Scientist: The target is an isomerase from Pseudomonadota, with this sequence: MLIDPLVEFFESVSPETVSRIADLYAVDARFKDPFNDVNGVPAIEHIFRHMFTQVEAPRFVVSERIVQGDSAMLVWTFEFGVRVGKTVRPQLVNGVTHFQFNCEGKVSLHRDYWDTGEELYMKLPVLGWLLRALKRRLAA

The starting minibinder is: FHFPFKGSPGSPVFLRHPRELTKHAFSIYKIAFPDKSDEDAEKYVKKAEKYVDKLENAGNPEEYAELAFAN

All structures and binding outcomes here are computed predictions, not experimental measurements.

With p.Leu15Val/p.Ile31Gln/p.Ala32Asp, does the binder still hold onto the target as well as before?

Colleague: Yes, just as well in the prediction, so the starting design remains our template. Binder Asp32 trades packing on target Ala133 for Trp129 and forms salt bridges with Arg136 and Arg137, while binder Gln31 loses target Leu134. The polar gains may offset lost hydrophobic packing. Binder position 15 makes no lasting contact either way.

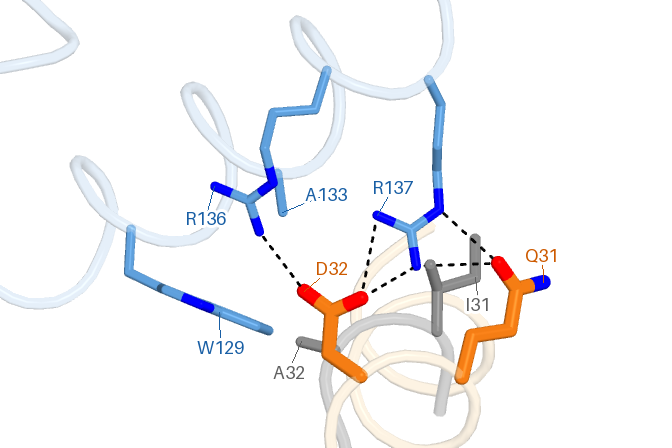
Mutations p.Ile31Gln/p.Ala32Asp near target Trp129, Ala133, Arg136 and Arg137, with the old binder laid onto the new pose, old side chains gray, new ones orange and target residues blue. Here and below, any dashes link polar atoms that lie close in one sampled model; only those that persist from model to model count as bonds in the text.

Scientist: Suppose p.His2Phe/p.Phe33Asn/p.Tyr44Arg were present. Would this be a poorer binder?

Colleague: Yes, it is predicted to be poorer, and the template stays. Binder Asn33 loses the packing on target Trp129 and Ala133. Binder Arg44 keeps target Trp129 but loses Val126, including a hydrogen bond, and Leu130. Taking aromatic rings off this hydrophobic patch probably hurts, though no mutation is isolated.

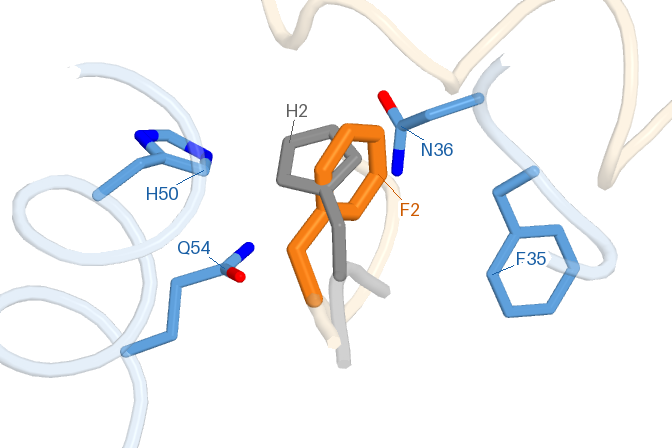
Mutation p.His2Phe with target Phe35, Asn36, His50 and Gln54.

Scientist: Does p.His2Pro/p.Lys6Phe/p.Ala68Met improve recognition of the target?

Colleague: Yes, predicted recognition improves, and this becomes the template. In the binder's N-terminal loop, Phe6 rests against target Gln54 and Val55, where lysine has no stable contact, while Pro2 gives up target His50. Met68, in the binder's third helix, reaches target Leu124, which alanine only grazes. Burying more nonpolar surface may explain the joint gain.

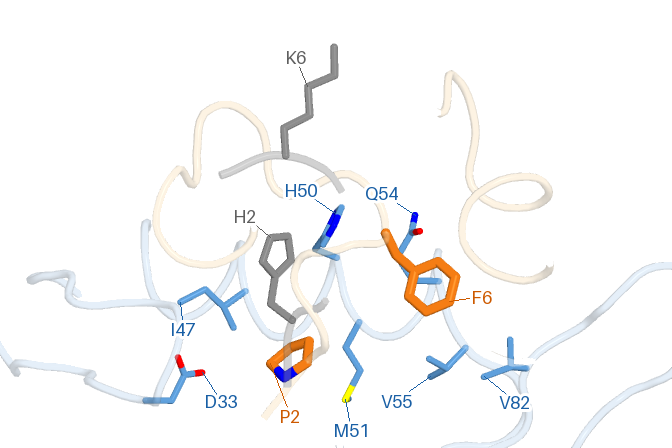
Mutations p.His2Pro/p.Lys6Phe with target residues including Ile47, His50, Gln54 and Val55.

Scientist: Does the p.Ala48Lys/p.Phe69Trp variant hold on as well as that template?

Colleague: No, it is predicted to hold on far less well, and is dropped. No reliable pose emerges, so its contacts are unknown. In the template, binder Phe69 lies against target Val82 and Gln91, and binder Ala48 sits near target Val126 and Leu127. A larger ring or a charge beside hydrophobic residues could each be disruptive.

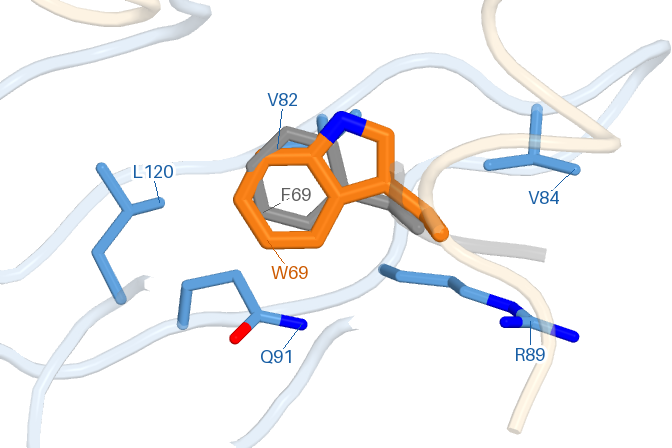
Mutation p.Phe69Trp with target Val82, Val84, Arg89, Gln91 and Leu120.

Scientist: Would p.Phe1Glu/p.Thr22Ser/p.Val52Gly make it a poorer binder?

Colleague: Yes, far poorer by prediction, so the template stands. The pose shifts, and binder Glu1 loses phenylalanine's packing on target Phe31, Phe48 and Phe60, along with backbone hydrogen bonds to Asp33 and Asp112. A carboxylate probably suits this aromatic pocket badly. However, binder Gly52 also loses target Leu127 and may loosen its own helix.

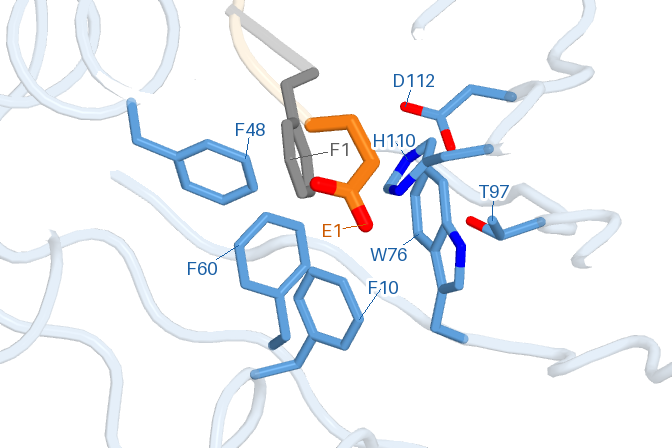
Mutation p.Phe1Glu with target residues including Phe48, Phe60, Trp76 and Asp112.

Scientist: Does p.Ile28Leu/p.Ile31Glu confer better recognition?

Colleague: No, computed recognition is about the same, and neither is kept. In the binder's first helix, Leu28 retains target Leu134 but loses Leu130. Binder Glu31 keeps the backbone hydrogen bond to target Arg137, which needs no particular side chain, and leans on Leu134.

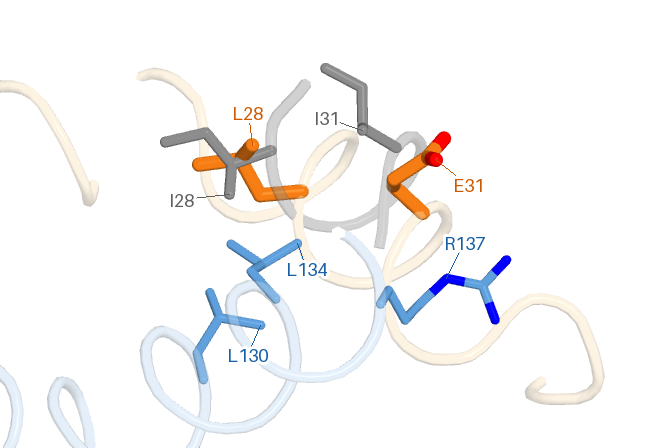
Mutations p.Ile28Leu/p.Ile31Glu with target Leu130, Leu134 and Arg137.

Scientist: With p.Pro61Gly/p.Leu67Phe, does the binder hold on as well as before?

Colleague: No, its predicted hold is weaker, so both are discarded. Neither position in the binder's third helix does more than brush the target, so local contacts explain little. Elsewhere, binder Phe3 loses target Phe80 and Val93, perhaps through a change in how the binder sits.

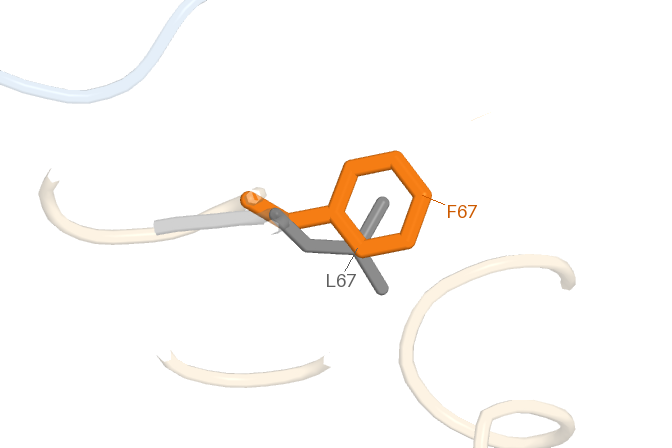
Mutation p.Leu67Phe, with no target residue close enough to draw.

Scientist: Suppose p.Met68Phe alone were present. Would binding be poorer?

Colleague: Yes, modelled binding is poorer, and methionine stays. Binder Phe68 keeps target Leu124 and adds Leu120, but binder Leu21 loses target Leu127. The rigid ring may fit less easily than an aliphatic chain, despite its added contact.

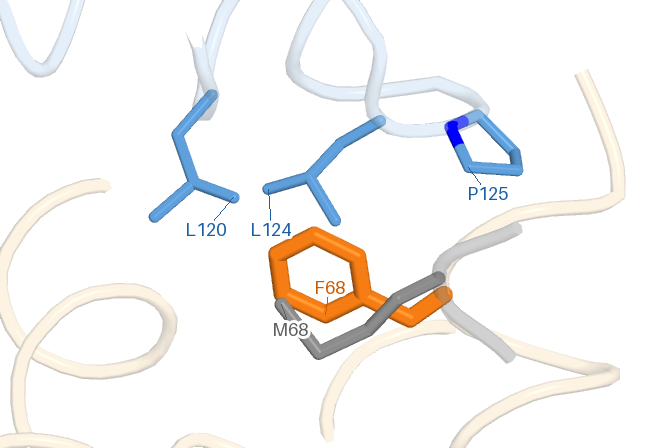
Mutation p.Met68Phe with target Leu120, Leu124 and Pro125.

Scientist: Does p.Pro18Leu improve recognition?

Colleague: Yes, predicted recognition improves, and the mutation joins the template. Binder Pro18 meets only target Tyr121, whereas leucine also reaches Leu124 and Leu127. This step isolates the mutation. Leucine probably fills the hydrophobic patch better, and replacing proline may also steady the binder's first helix.

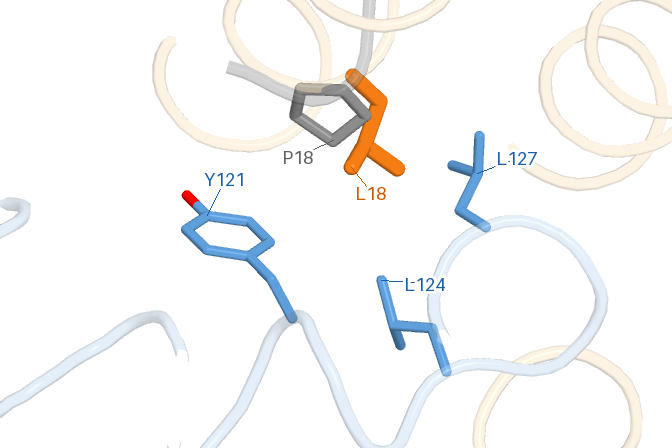
Mutation p.Pro18Leu with target Tyr121, Leu124 and Leu127.

Scientist: Does the p.Gly7Ala variant still hold on as well?

Colleague: Yes, just as well in the model, and it is not carried forward. Binder Ala7 turns a glancing contact with target Gln54 into a backbone hydrogen bond. Such a bond may gain little because it replaces bonds to water.

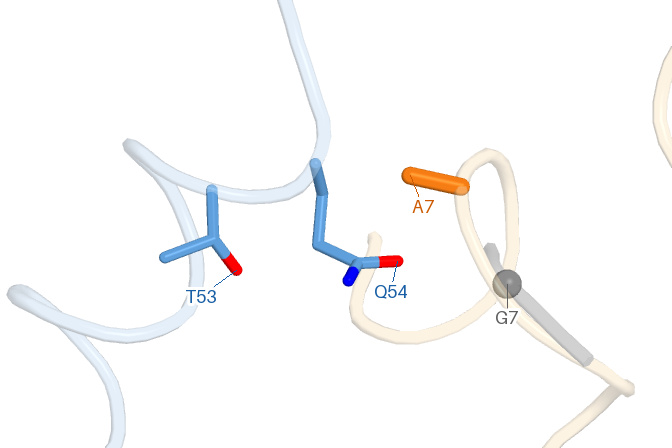
Mutation p.Gly7Ala with target Thr53 and Gln54.

Scientist: Suppose p.Pro12Lys/p.His24Arg were present. Would this become a poorer binder?

Colleague: No, it is predicted to be a better one, and becomes the template. Neither position contacts the target steadily, before or after, so the effect looks indirect. Binder Phe1, Pro4 and Phe5 gain packing on target Phe80, Leu120 and Met51, respectively. A steadier first helix or altered charge could contribute, but the mutations cannot be separated.

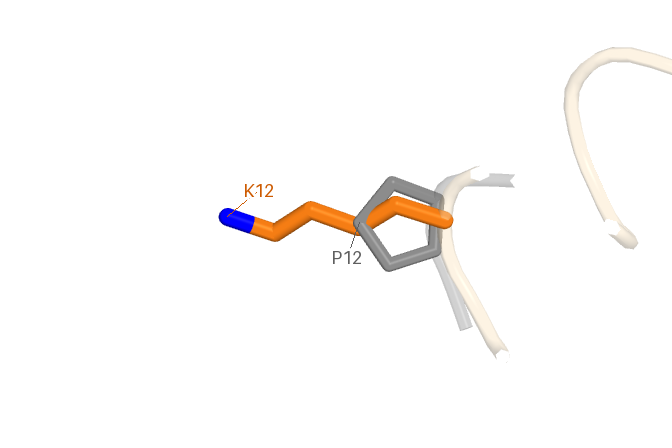
Mutation p.Pro12Lys, with no target residue near enough to show.

Scientist: Does p.Pro2His/p.Ala70Gly confer improved recognition?

Colleague: No, predicted recognition is essentially unaffected, and the template stays. Binder His2 keeps target Phe31 and Ile47 and adds a hydrogen bond to Asn36. Binder Phe1 meanwhile loses target Met51 and Phe80 and gains Phe60, so the changes may balance. Binder position 70 remains marginal.

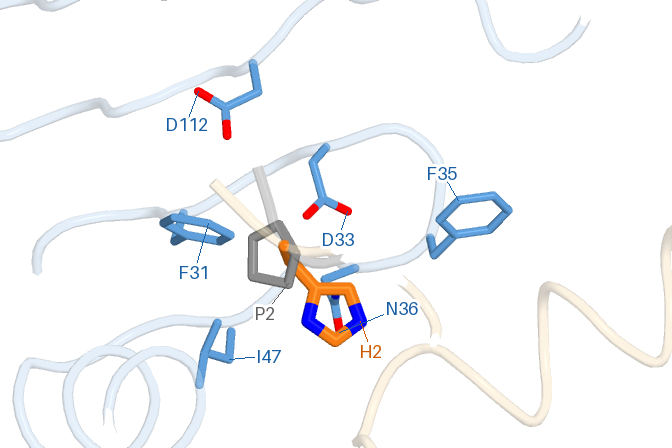
Mutation p.Pro2His with target residues including Phe31, Asn36 and Ile47.

Scientist: Does p.Pro2Trp/p.Ala32Asp/p.Lys47Phe leave the binder holding on as well?

Colleague: No, its computed hold is far weaker, and the set is dropped. Binder Trp2 adds target Asp33 and Asn36, binder Asp32 swaps target Ala133 for salt bridges to Arg136 and Arg137, and binder position 47 stays on target Val126. Since Asp32 is tolerated in the first step, crowding by tryptophan is one possibility, but the contacts do not settle it.

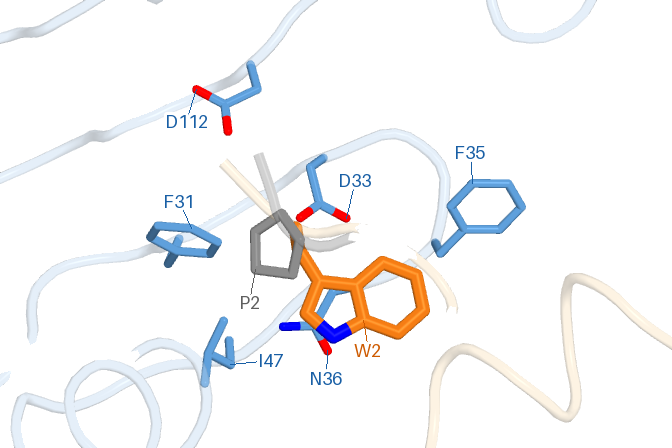
Mutation p.Pro2Trp with target residues including Phe31, Asp33, Asn36 and Ile47.

Scientist: Would the binder be poorer with p.Phe5Leu/p.Lys47Tyr?

Colleague: No, it is expected to be about as good, and neither is adopted. Binder Leu5 keeps target Met51 and Gln54 but loses Val55 and Phe80. Binder Tyr47 rests on target Val126 as lysine does, so a ring there seems acceptable.

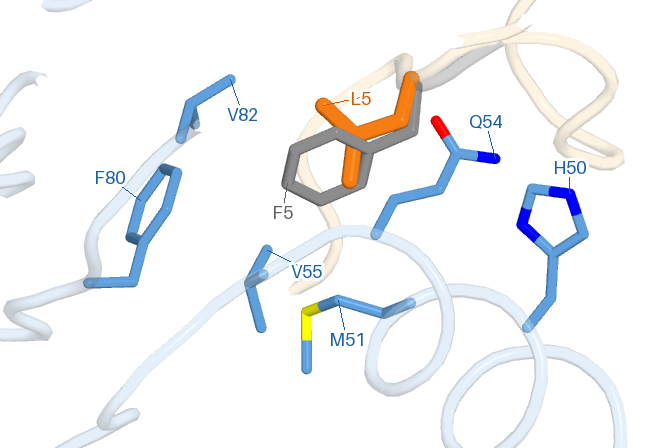
Mutation p.Phe5Leu with target residues including Met51, Gln54, Val55 and Phe80.

Scientist: Does p.Gly10Thr/p.Ala32His/p.Pro34Trp improve recognition?

Colleague: No, predicted recognition worsens greatly, so the template stands. Binder Thr10 gains packing on target Phe35 and Asn36, but binder His32 and Trp34 lose target Ala133 and Arg137, respectively. Bulky rings may fit poorly where the binder's first helix turns into a loop, although losing the glycine could also matter.

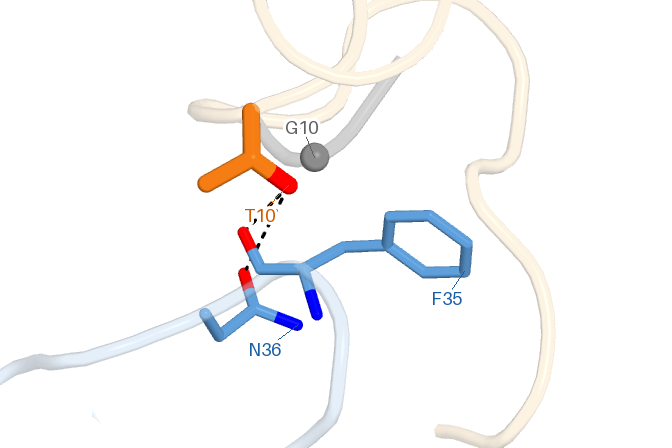
Mutation p.Gly10Thr with target Phe35 and Asn36.

Scientist: Does the p.Phe1Tyr variant hold on as well as before?

Colleague: Yes, about as well by prediction, and phenylalanine stays. Binder Tyr1 retains target Met51 and the backbone hydrogen bond to Asp112, but loses Trp76, Phe78, Phe80, Val93 and Trp114. The contacts do not explain why that costs so little.

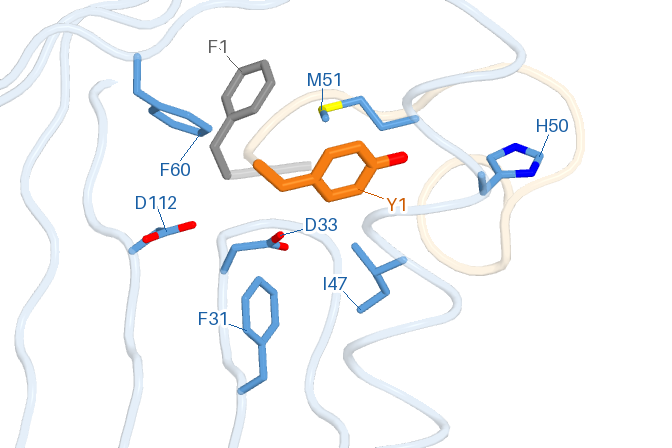
Mutation p.Phe1Tyr with target residues including Phe31, Met51, Phe60 and Asp112.

Scientist: Suppose p.Pro2Phe/p.Ala32Val/p.Ala70Pro were present. Would binding suffer?

Colleague: No, modelled binding is about as good, and the template is unchanged. Binder Phe2 adds target Phe48 and Met51, binder Val32 adds target Leu134, and binder Pro70 settles on target Pro125. Yet binder Phe1 loses target Met51 and binder Ile31 loses target Leu134, so neighbors may simply be trading the same surface.

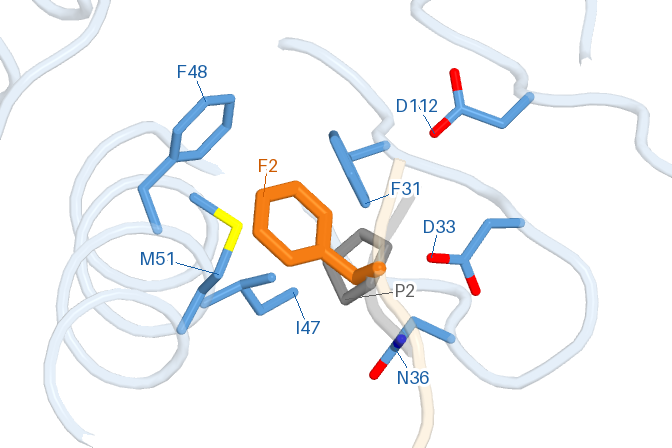
Mutation p.Pro2Phe with target residues including Phe31, Ile47, Phe48 and Met51.

Scientist: Does p.Pro2His/p.Phe6Lys/p.Met68Ile confer better recognition?

Colleague: No, computed recognition is about the same, and none is kept. Binder His2 retains target Ile47, binder Lys6 loses backbone hydrogen bonds to target His50 and Gln54, and binder Ile68 packs against target Leu124, which methionine only skims in this template. Positions 2 and 6 revert here without evident cost, which hints that position 68 matters in the third step, without proving it.

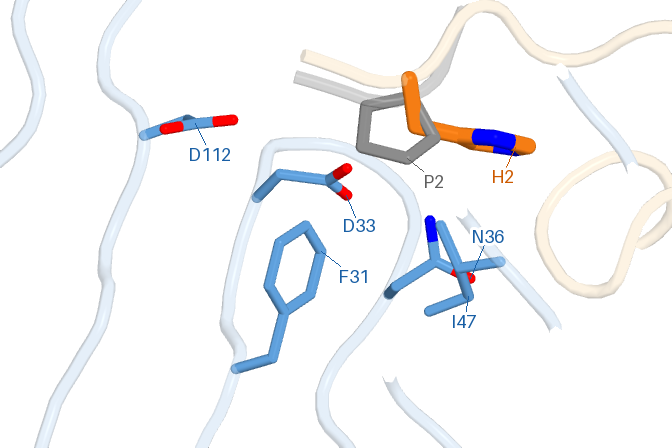
Mutation p.Pro2His with target Phe31, Asp33, Asn36, Ile47 and Asp112.

Scientist: With p.Phe6Tyr, does the binder still hold on as well?

Colleague: Yes, just as well in the prediction, and the template stays. Either binder residue bonds to target His50 and Gln54 through its backbone, so the added hydroxyl probably has little to contribute.

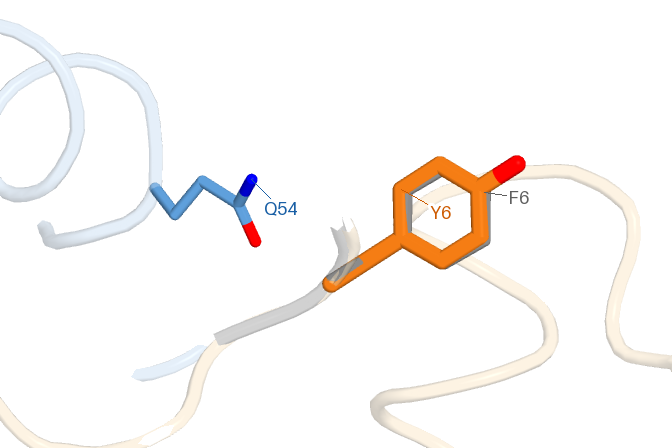
Mutation p.Phe6Tyr with target Gln54.

Scientist: Which design is best overall?

Colleague: The template carrying p.His2Pro/p.Lys6Phe/p.Pro12Lys/p.Pro18Leu/p.His24Arg/p.Ala68Met. It is predicted to bind far better than the starting design, with a confidently modelled interface. Its sequence is: FPFPFFGSPGSKVFLRHLRELTKRAFSIYKIAFPDKSDEDAEKYVKKAEKYVDKLENAGNPEEYAELMFAN

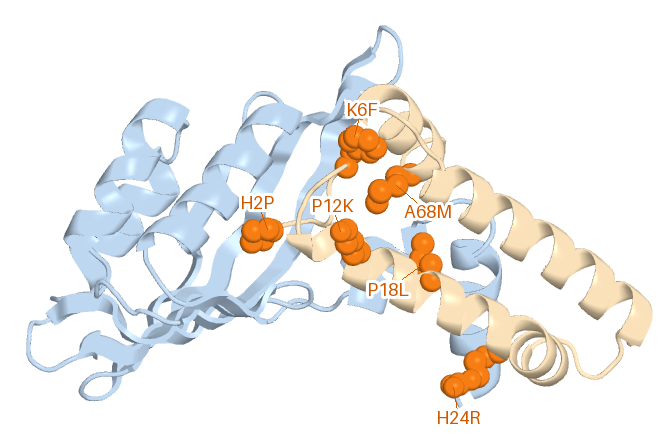
The final complex, with the target pale blue, the binder pale orange and side chains that differ from the start as orange spheres.

Scientist: What does this target want from a binder?

Colleague: The predictions favor broad hydrophobic coverage with well-fitting side chains. At binder position 1 they favor an aromatic residue: phenylalanine sits among target Met51, Trp76, Phe78, Phe80 and Trp114, and tyrosine is tolerated. Binder Phe3 and Phe5 extend this packing, while Phe69 covers target Val82 and Gln91.

The clearest single gain is leucine at binder position 18, against target Tyr121, Leu124 and Leu127, with binder Phe14 and Leu21 alongside. At binder position 68, methionine or isoleucine appears to suit better than phenylalanine. The predictions also favor keeping binder Phe33 and Tyr44 aromatic around target Trp129, and binder position 32 fairly small. Binder positions 6 and 31 accept varied side chains, and Lys12 with Arg24 helps as a pair without direct contact.

They disfavor the combinations that put a charge at binder position 1 or 48, glycine at 52 or 61, or tryptophan at 2, 34 or 69, though none of those mutations is tested alone. Added salt bridges or hydrogen bonds are no guarantee of a predicted gain, so preserve the hydrophobic packing first.